# Nanobody variants against Chlorovirus glutaredoxin

The target is glutaredoxin from Chlorovirus.

Target sequence: MFLVFSKDGCKYCAMAIKLLTEMKKDFHVIKLLDVTELNETLFILGITAKTFPQVFMDGDHIGGYTELHEILTKEDNVFEINDDCF

Starting nanobody, numbered sequentially along its chain: EVQLVESGGGLVQPGGSLRLSCAASGFTFSYSWDYWVRQAPGKGLEWVSEISQDGTTIKYADSVEGRFTISRDNAKNTLYLQMNSLRPEDTAVYYCAKLWVDYSSGYGPGLSRGQGTLVTVSS

Computed backbone of the complex, before any changes:
Amino acid sequence: MFLVFSKDGCKYCAMAIKLLTEMKKDFHVIKLLDVTELNETLFILGITAKTFPQVFMDGDHIGGYTELHEILTKEDNVFEINDDCF
Amino acid sequence: EVQLVESGGGLVQPGGSLRLSCAASGFTFSYSWDYWVRQAPGKGLEWVSEISQDGTTIKYADSVEGRFTISRDNAKNTLYLQMNSLRPEDTAVYYCAKLWVDYSSGYGPGLSRGQGTLVTVSS
Repeated sequence: MFLVFSKDGCKYCAMAIKLLTEMKKDFHVIKLLDVTELNETLFILGITAKTFPQVFMDGDHIGGYTELHEILTKEDNVFEINDDCF
Repeated sequence: EVQLVESGGGLVQPGGSLRLSCAASGFTFSYSWDYWVRQAPGKGLEWVSEISQDGTTIKYADSVEGRFTISRDNAKNTLYLQMNSLRPEDTAVYYCAKLWVDYSSGYGPGLSRGQGTLVTVSS
């Protein structure tokens, strides 16, 4: 289960959502107004965030789009596990 | 509204133990992740531990692993932190926090925190 902190007009937010959708992951989007609100929200957990998106995987803060992409491509994709489907 | 109330803090000698509690009230969540975070005097917030709603995913900061145990009682809607072998550097205000998802209420996902309970470890 992924949670994505996002805002309107955010290119990397859209890319993160697209990646999660293509990888068939369960996720929810939390839309915030701006970076000020993002920092105030995540500060509850001691996280300082300066950019969107910010992503949680099963309750763990993993970072932004770059970190999400690395984690999802580091996990063996469905393309490798069973050869019945491509 | 989600309300979180911590209790169980106090003064304890090094090597001692305390059990913190966090009572949650409000509506029932489809999913949640529960956290303990702490803030030592003059320092920033530090993540301490987390547990999934079903109890199957549990994690600790390196500084507390092996000494602290997170648990939850779903019947009482209460989160616990058992702290053993306490050290002076564990002195902090301890907060519980909840990252939550609700499919049924029209409220979006949210992140809530309690008011904190002070733990002082001092000889």

All structures and binding effects described here are computed predictions, and none is an experimental measurement.

## 1. T56S and L111V

With T56S and L111V in place, the binder is predicted to roughly match the starting design, which remains the incumbent, or best design so far. In CDR3, Val111 rests against the same target helix residues as Leu111: Thr41, Ile44 and Leu45. Position 56, in CDR2, makes no stable contact as either residue. Elsewhere, binder Trp33 loses its packing with target Met1 and Leu3 and its hydrogen bond to the Asp58 backbone, at no evident net cost.

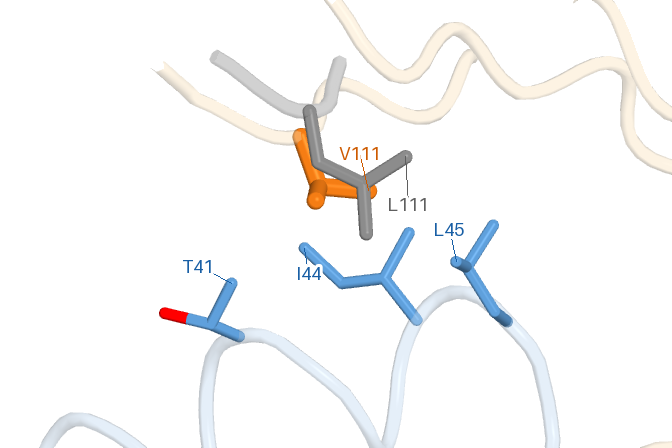
L111V beside target Thr41, Ile44 and Leu45, with the old side chain in gray, the new one in orange and target residues in blue. These views use one predicted model apiece and draw its polar contacts as dashes; the description keeps to bonds found in a majority of the models.

## 2. Y103W and L111F

Applied to this binder, Y103W and L111F are predicted to be detrimental to binding. In the incumbent's CDR3, Tyr103 packs against target His28 and hydrogen-bonds to it, while Leu111 lies on the target helix. The variant cannot be placed reliably on the target, so its contacts are unknown. Both mutations add aromatic bulk, which may crowd the interface, but their effects cannot be separated.

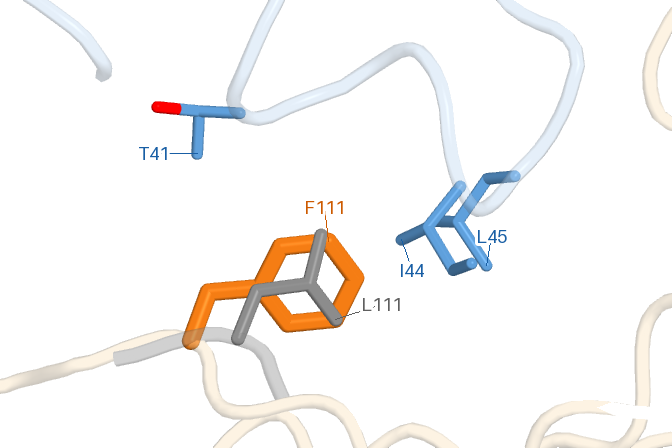
L111F with target Thr41, Ile44 and Leu45.

## 3. L99H and Y103N

The L99H/Y103N variant is expected to bind the target less well, and it has no dependable binding pose. In the incumbent, Leu99 of CDR3 meets a hydrophobic patch formed by target Leu3 and Phe56. A polar histidine ring plausibly suits that patch less well than leucine, and the shorter Asn103 may not reach target His28 as tyrosine does.

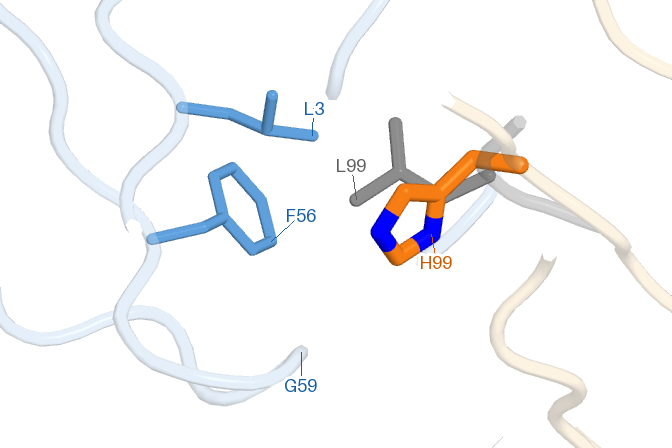
L99H overlaid on the incumbent's pose, with target Leu3, Phe56 and Gly59.

## 4. L99Y and P109M

With L99Y and P109M in CDR3, the modelled binder underperforms the incumbent. The mutations replace the leucine that touches target Leu3 and Phe56 and the proline that touches target Ile30, and the resulting complex is too uncertain to inspect. Tyrosine may be too large for the leucine's site, or removing proline may change the shape of the loop.

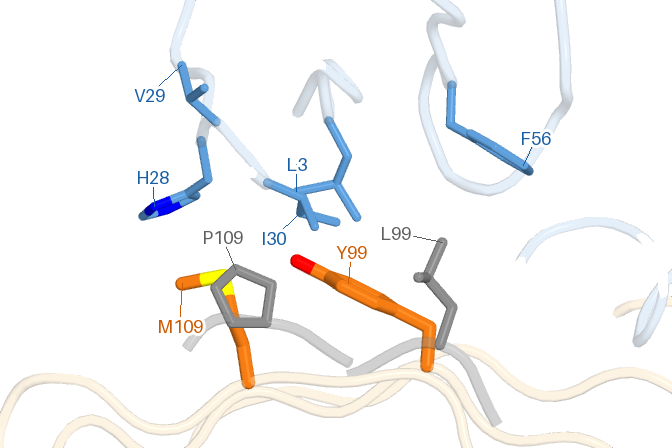
L99Y and P109M superimposed on the incumbent's pose, near target Leu3, Ile30 and Phe56.

## 5. Y103H and P109I

Together, Y103H and P109I are predicted to be about neutral for binding, and the starting design is retained. Binder Ile109 takes over the proline's nonpolar contact with target Ile30. His103 has no persistent partner, giving up both the packing and the hydrogen bond to target His28. This suggests that those interactions are dispensable, although a gain from isoleucine could be masking their loss.

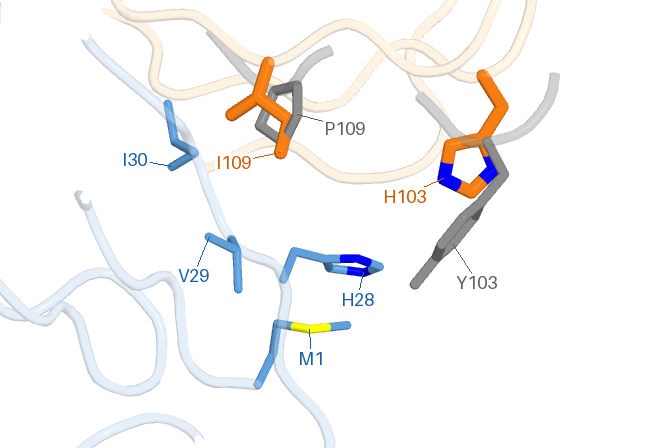
P109I and Y103H with target Met1, His28, Val29 and Ile30.

## 6. P109L and L111Y

The P109L/L111Y variant is predicted to bind worse. The original binder residues touch target Ile30 and the target helix, respectively, but no trustworthy arrangement emerges for their replacements. As in variant 2, an aromatic ring at position 111 accompanies a loss. The surface around target Ile44 and Leu45 may prefer a smaller aliphatic side chain, though neither variant tests this alone.

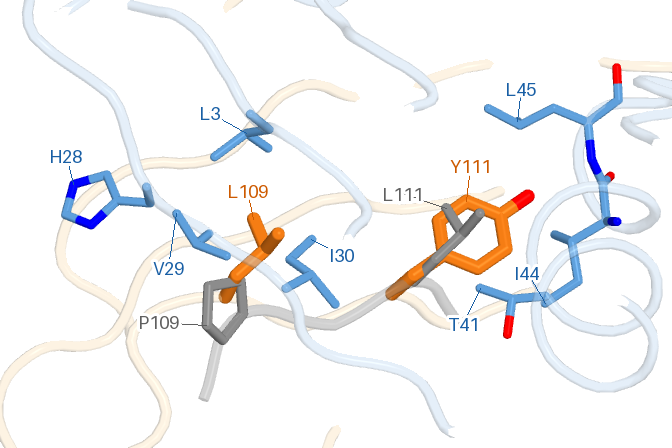
L111Y and P109L overlaid on the incumbent's pose, near target Ile30, Thr41, Ile44 and Leu45.

## 7. Y35N and K59P

Carrying Y35N and K59P, the binder is expected to fall short of the incumbent. Tyr35, in CDR1, lies against target Leu45 and Gly59 and hydrogen-bonds to the Gly59 backbone. Binder Lys59, in CDR2, forms a salt bridge with target Asp60. The variant's placement is unresolved, but either change could be costly: asparagine lacks the reach of tyrosine, while proline removes the positive charge and can distort a strand.

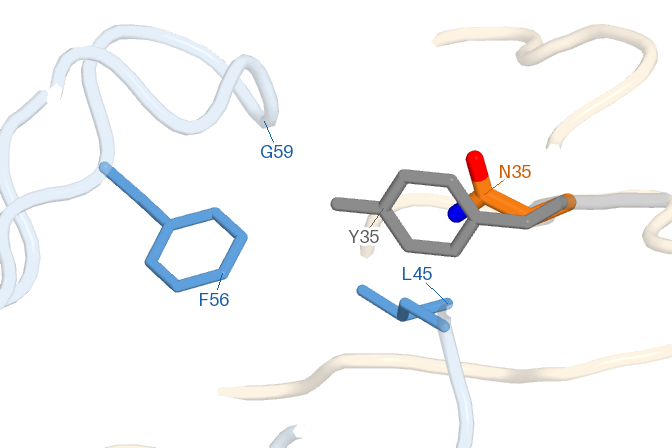
Y35N mapped onto the incumbent's pose, with target Leu45, Phe56 and Gly59.

## 8. A97W and V101T

Introducing A97W and V101T is predicted to impair binding. Ala97, at the base of CDR3, only grazes target Ile44 and Leu45, and binder Val101 sits against target His28. No reliable complex shows where the new side chains go. The alanine's site may have too little room for an indole ring, and threonine adds polarity where valine offers a nonpolar surface.

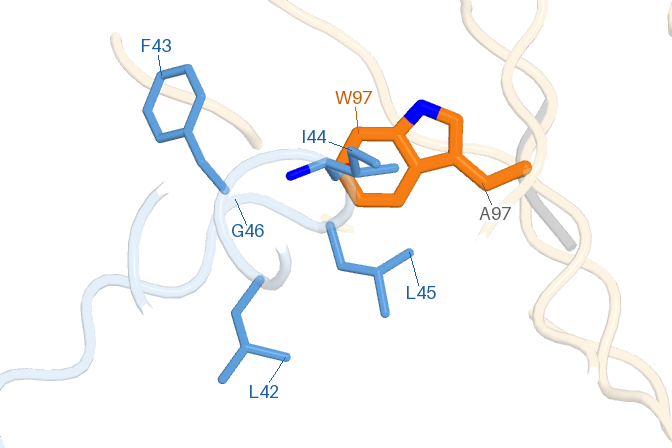
A97W overlaid on the incumbent's pose, beside target Leu42 through Gly46.

## 9. A97W and V101Q

The A97W/V101Q variant binds worse in the predictions, again without a well-defined pose. Here a longer polar side chain replaces the valine next to target His28. The shared Trp97 is a plausible cause of both losses, but each variant also makes binder position 101 polar, so that explanation remains open.

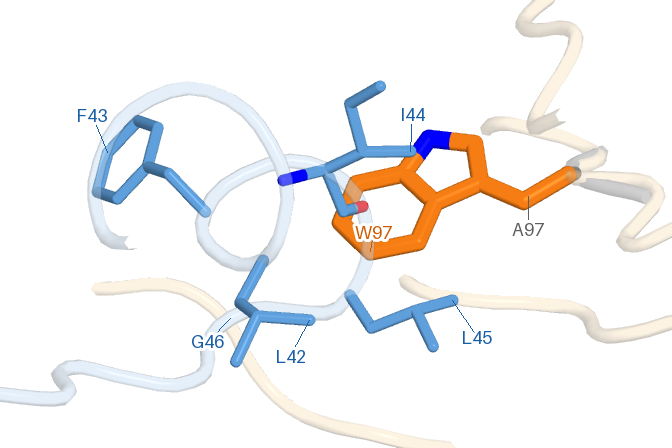
A97W from this variant on the incumbent's pose, near target Phe43, Ile44 and Leu45.

## 10. Y103E and P109Y

With Y103E and P109Y in place, the binder is predicted to outbind the starting design and becomes the incumbent. Tyr109 keeps the contact with target Ile30 and extends to Leu32. Glu103 only brushes target Met1 and His28, without the former hydrogen bond, and binder Glu50 now packs against target Asp60. Wider coverage of hydrophobic surface by the ring at 109 is a likely source of the gain, although Glu103 may contribute.

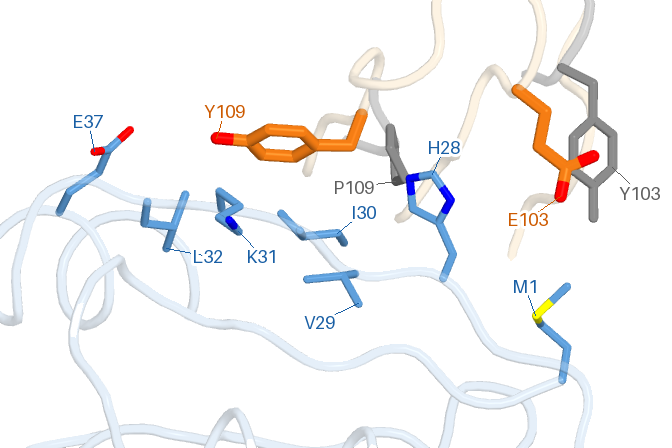
P109Y and Y103E with target residues including Met1, His28, Ile30 and Leu32.

## 11. T57N and L111I

Applied to the new incumbent, T57N and L111I are predicted to leave binding about the same, and neither is kept. In CDR2, Asn57 turns a marginal contact with target Asp58 into a hydrogen bond to its backbone. Ile111 covers target Thr41, Ile44 and Leu45 as leucine does. The added hydrogen bond brings no clear benefit, perhaps because it only replaces bonds to water.

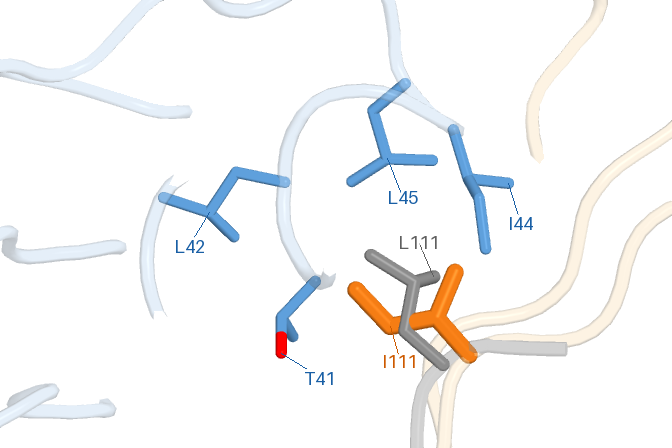
L111I with target Thr41, Leu42, Ile44 and Leu45.

## 12. Q53D and Y109W

The Q53D/Y109W variant is expected to bind better, and both mutations are carried forward. Trp109 retains the tyrosine's contacts with target Ile30 and Leu32 and adds Phe5 and Thr41, spanning the strands and the helix. The binder's framework Leu45 also gains packing with target Ile44 relative to the incumbent. Position 53, in CDR2, has no lasting contact before or after, so a fuller fit by the indole ring is the more likely explanation.

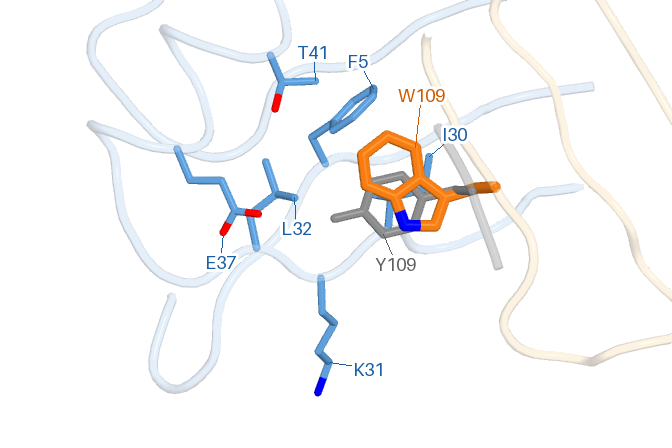
Y109W with target residues including Phe5, Ile30, Leu32 and Thr41.

## 13. Y31F and W109F

With Y31F and W109F, predicted binding falls far below that of the incumbent. In CDR1, Phe31 preserves the tyrosine's contact with target Met1. Phe109, however, touches only target Ile30, leaving Phe5, Leu32 and Thr41 behind. The loss probably arises there, which implies that position 109 needs size and reach as well as aromatic character.

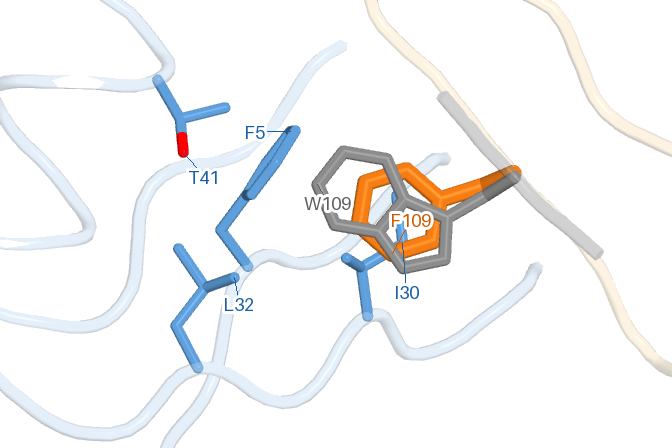
W109F with target Phe5, Ile30, Leu32 and Thr41.

## 14. W109P and L111V

The combination of W109P and L111V is predicted to be strongly detrimental to binding. The restored proline reaches only target Ile30, while Val111 keeps the helix contacts and picks up target Phe5. Packing is also lost between binder Tyr35 and target Gly59, and between binder Glu50 and target Asp60. Since valine is tolerated in variant 1, removal of the tryptophan is the more probable cause.

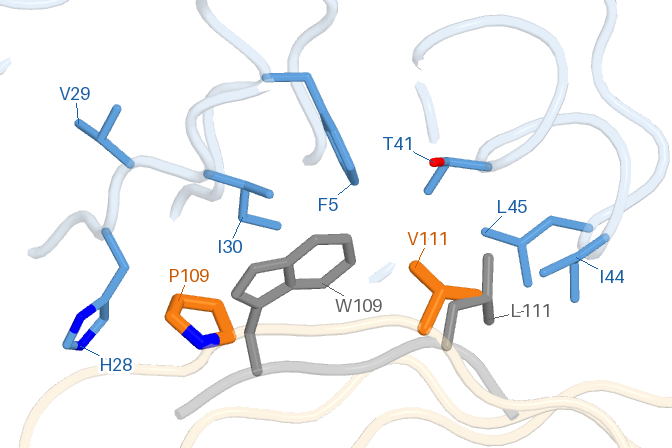
L111V and W109P with target residues including Phe5, Ile30, Thr41, Ile44 and Leu45.

## 15. E50Q and L99G

The E50Q/L99G variant is predicted to bind far worse, and its position on the target is uncertain. Glu50, in CDR2, lies close to the similarly charged target Asp60, so neutral glutamine could in principle ease repulsion. Gly99, however, removes the side chain that meets target Leu3 and Phe56 and makes CDR3 more flexible. That may dominate the result, leaving the value of E50Q alone unknown.

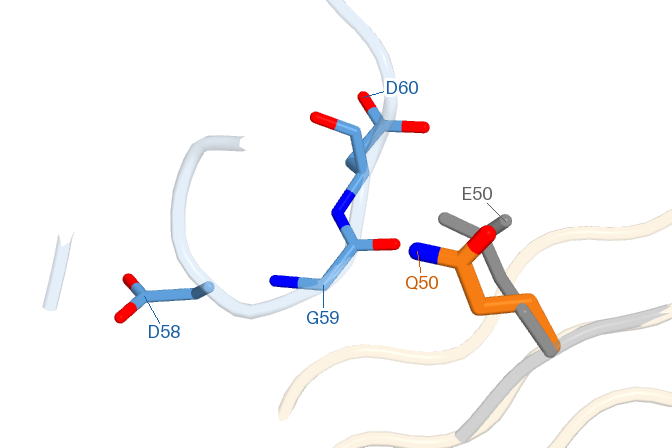
E50Q superimposed on the incumbent's pose, with target Asp58, Gly59 and Asp60.

## 16. Y35W and V101I

With Y35W and V101I in place, the binder is expected to underperform the incumbent by a wide margin. Trp35 still touches target Leu45 but loses the packing and backbone hydrogen bond at Gly59. Val101 meets target Leu3 and His28 in the incumbent, whereas Ile101 meets only His28. Binder Leu99 also separates from target Phe56, and Trp109 from target Phe5, suggesting that the added bulk disturbs the fit beyond the mutated sites.

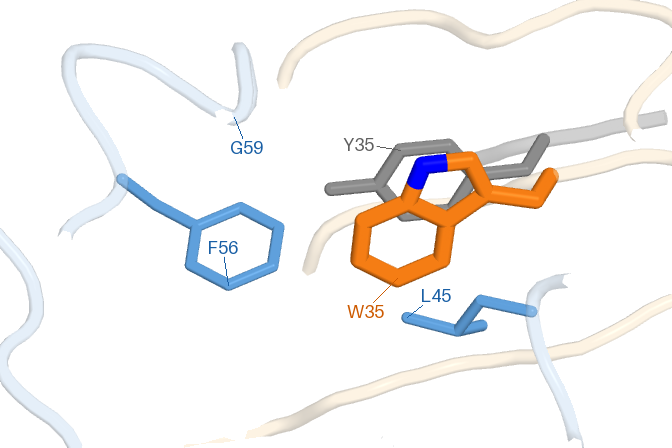
Y35W with target Leu45, Phe56 and Gly59.

## 17. F29Y and S112N

Applied to the incumbent, F29Y and S112N are predicted to benefit binding, and both are retained. Neither position 29 in CDR1 nor position 112 in CDR3 contacts the target consistently, before or after mutation. The contacts therefore do not explain the gain, although an indirect effect on loop conformation is possible.

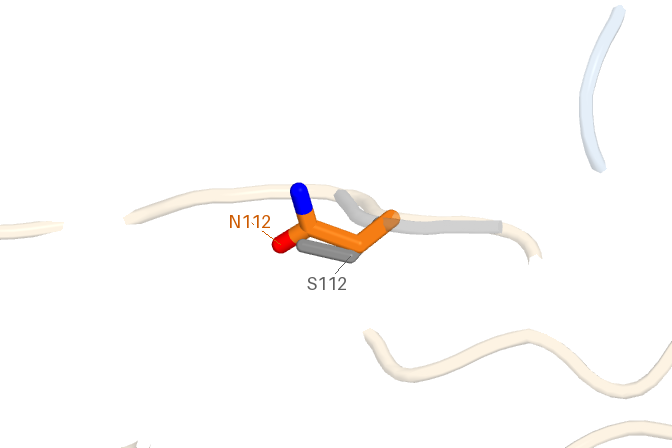
S112N, with no target residue close enough to be drawn.

## Final design

Variant 17 is the best design overall and is predicted to bind far better than the starting nanobody, with a confidently modelled interface. It carries F29Y, Q53D, Y103E, P109W (by way of tyrosine) and S112N.

Final sequence: EVQLVESGGGLVQPGGSLRLSCAASGFTYSYSWDYWVRQAPGKGLEWVSEISDDGTTIKYADSVEGRFTISRDNAKNTLYLQMNSLRPEDTAVYYCAKLWVDESSGYGWGLNRGQGTLVTVSS

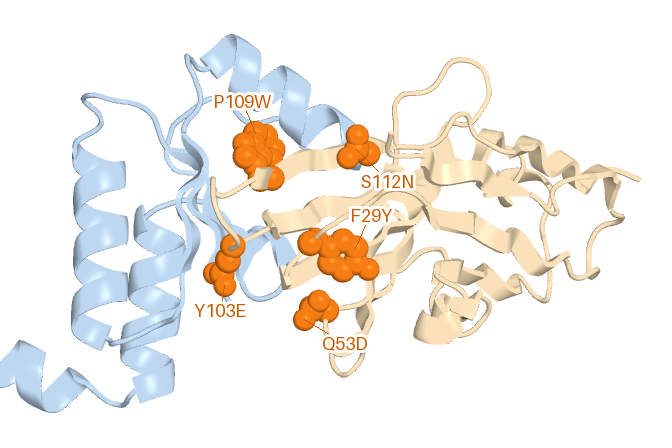
The final complex, with the target in pale blue, the binder in pale orange and side chains that differ from the start as orange spheres.

## What this target wants from a binder

The predictions favor broad coverage of the hydrophobic surface formed by the target's strands and neighboring helix. Because every variant pairs two mutations, preferences at single positions are inferences. The clearest is for tryptophan at binder position 109, where it reaches target Phe5, Ile30, Leu32 and Thr41. Around it, moderately sized aliphatic residues are favored: Leu99 against target Leu3 and Phe56, Val101 against Leu3 and His28, and leucine, isoleucine or valine at 111 against the helix.

The favored designs also hold the target segment from Asp58 to Asp60 through polar contacts. Binder Trp33 and Tyr35 combine aromatic packing with hydrogen bonds to target Asp58 and Gly59, respectively, and binder Lys59 supplies a positive partner for target Asp60. Binder position 103 appears not to need its hydrogen bond. Binder Glu50 and Asp54 remain near like charges on the target, and whether neutralizing them helps is unresolved.

The predictions disfavor variants that shrink Trp109, replace Leu99 with glycine, histidine or tyrosine, or exchange Tyr35 for asparagine or tryptophan. They also disfavor those with aromatic rings at 97 or 111, so extra bulk appears best placed at 109, where there is more hydrophobic surface to reach.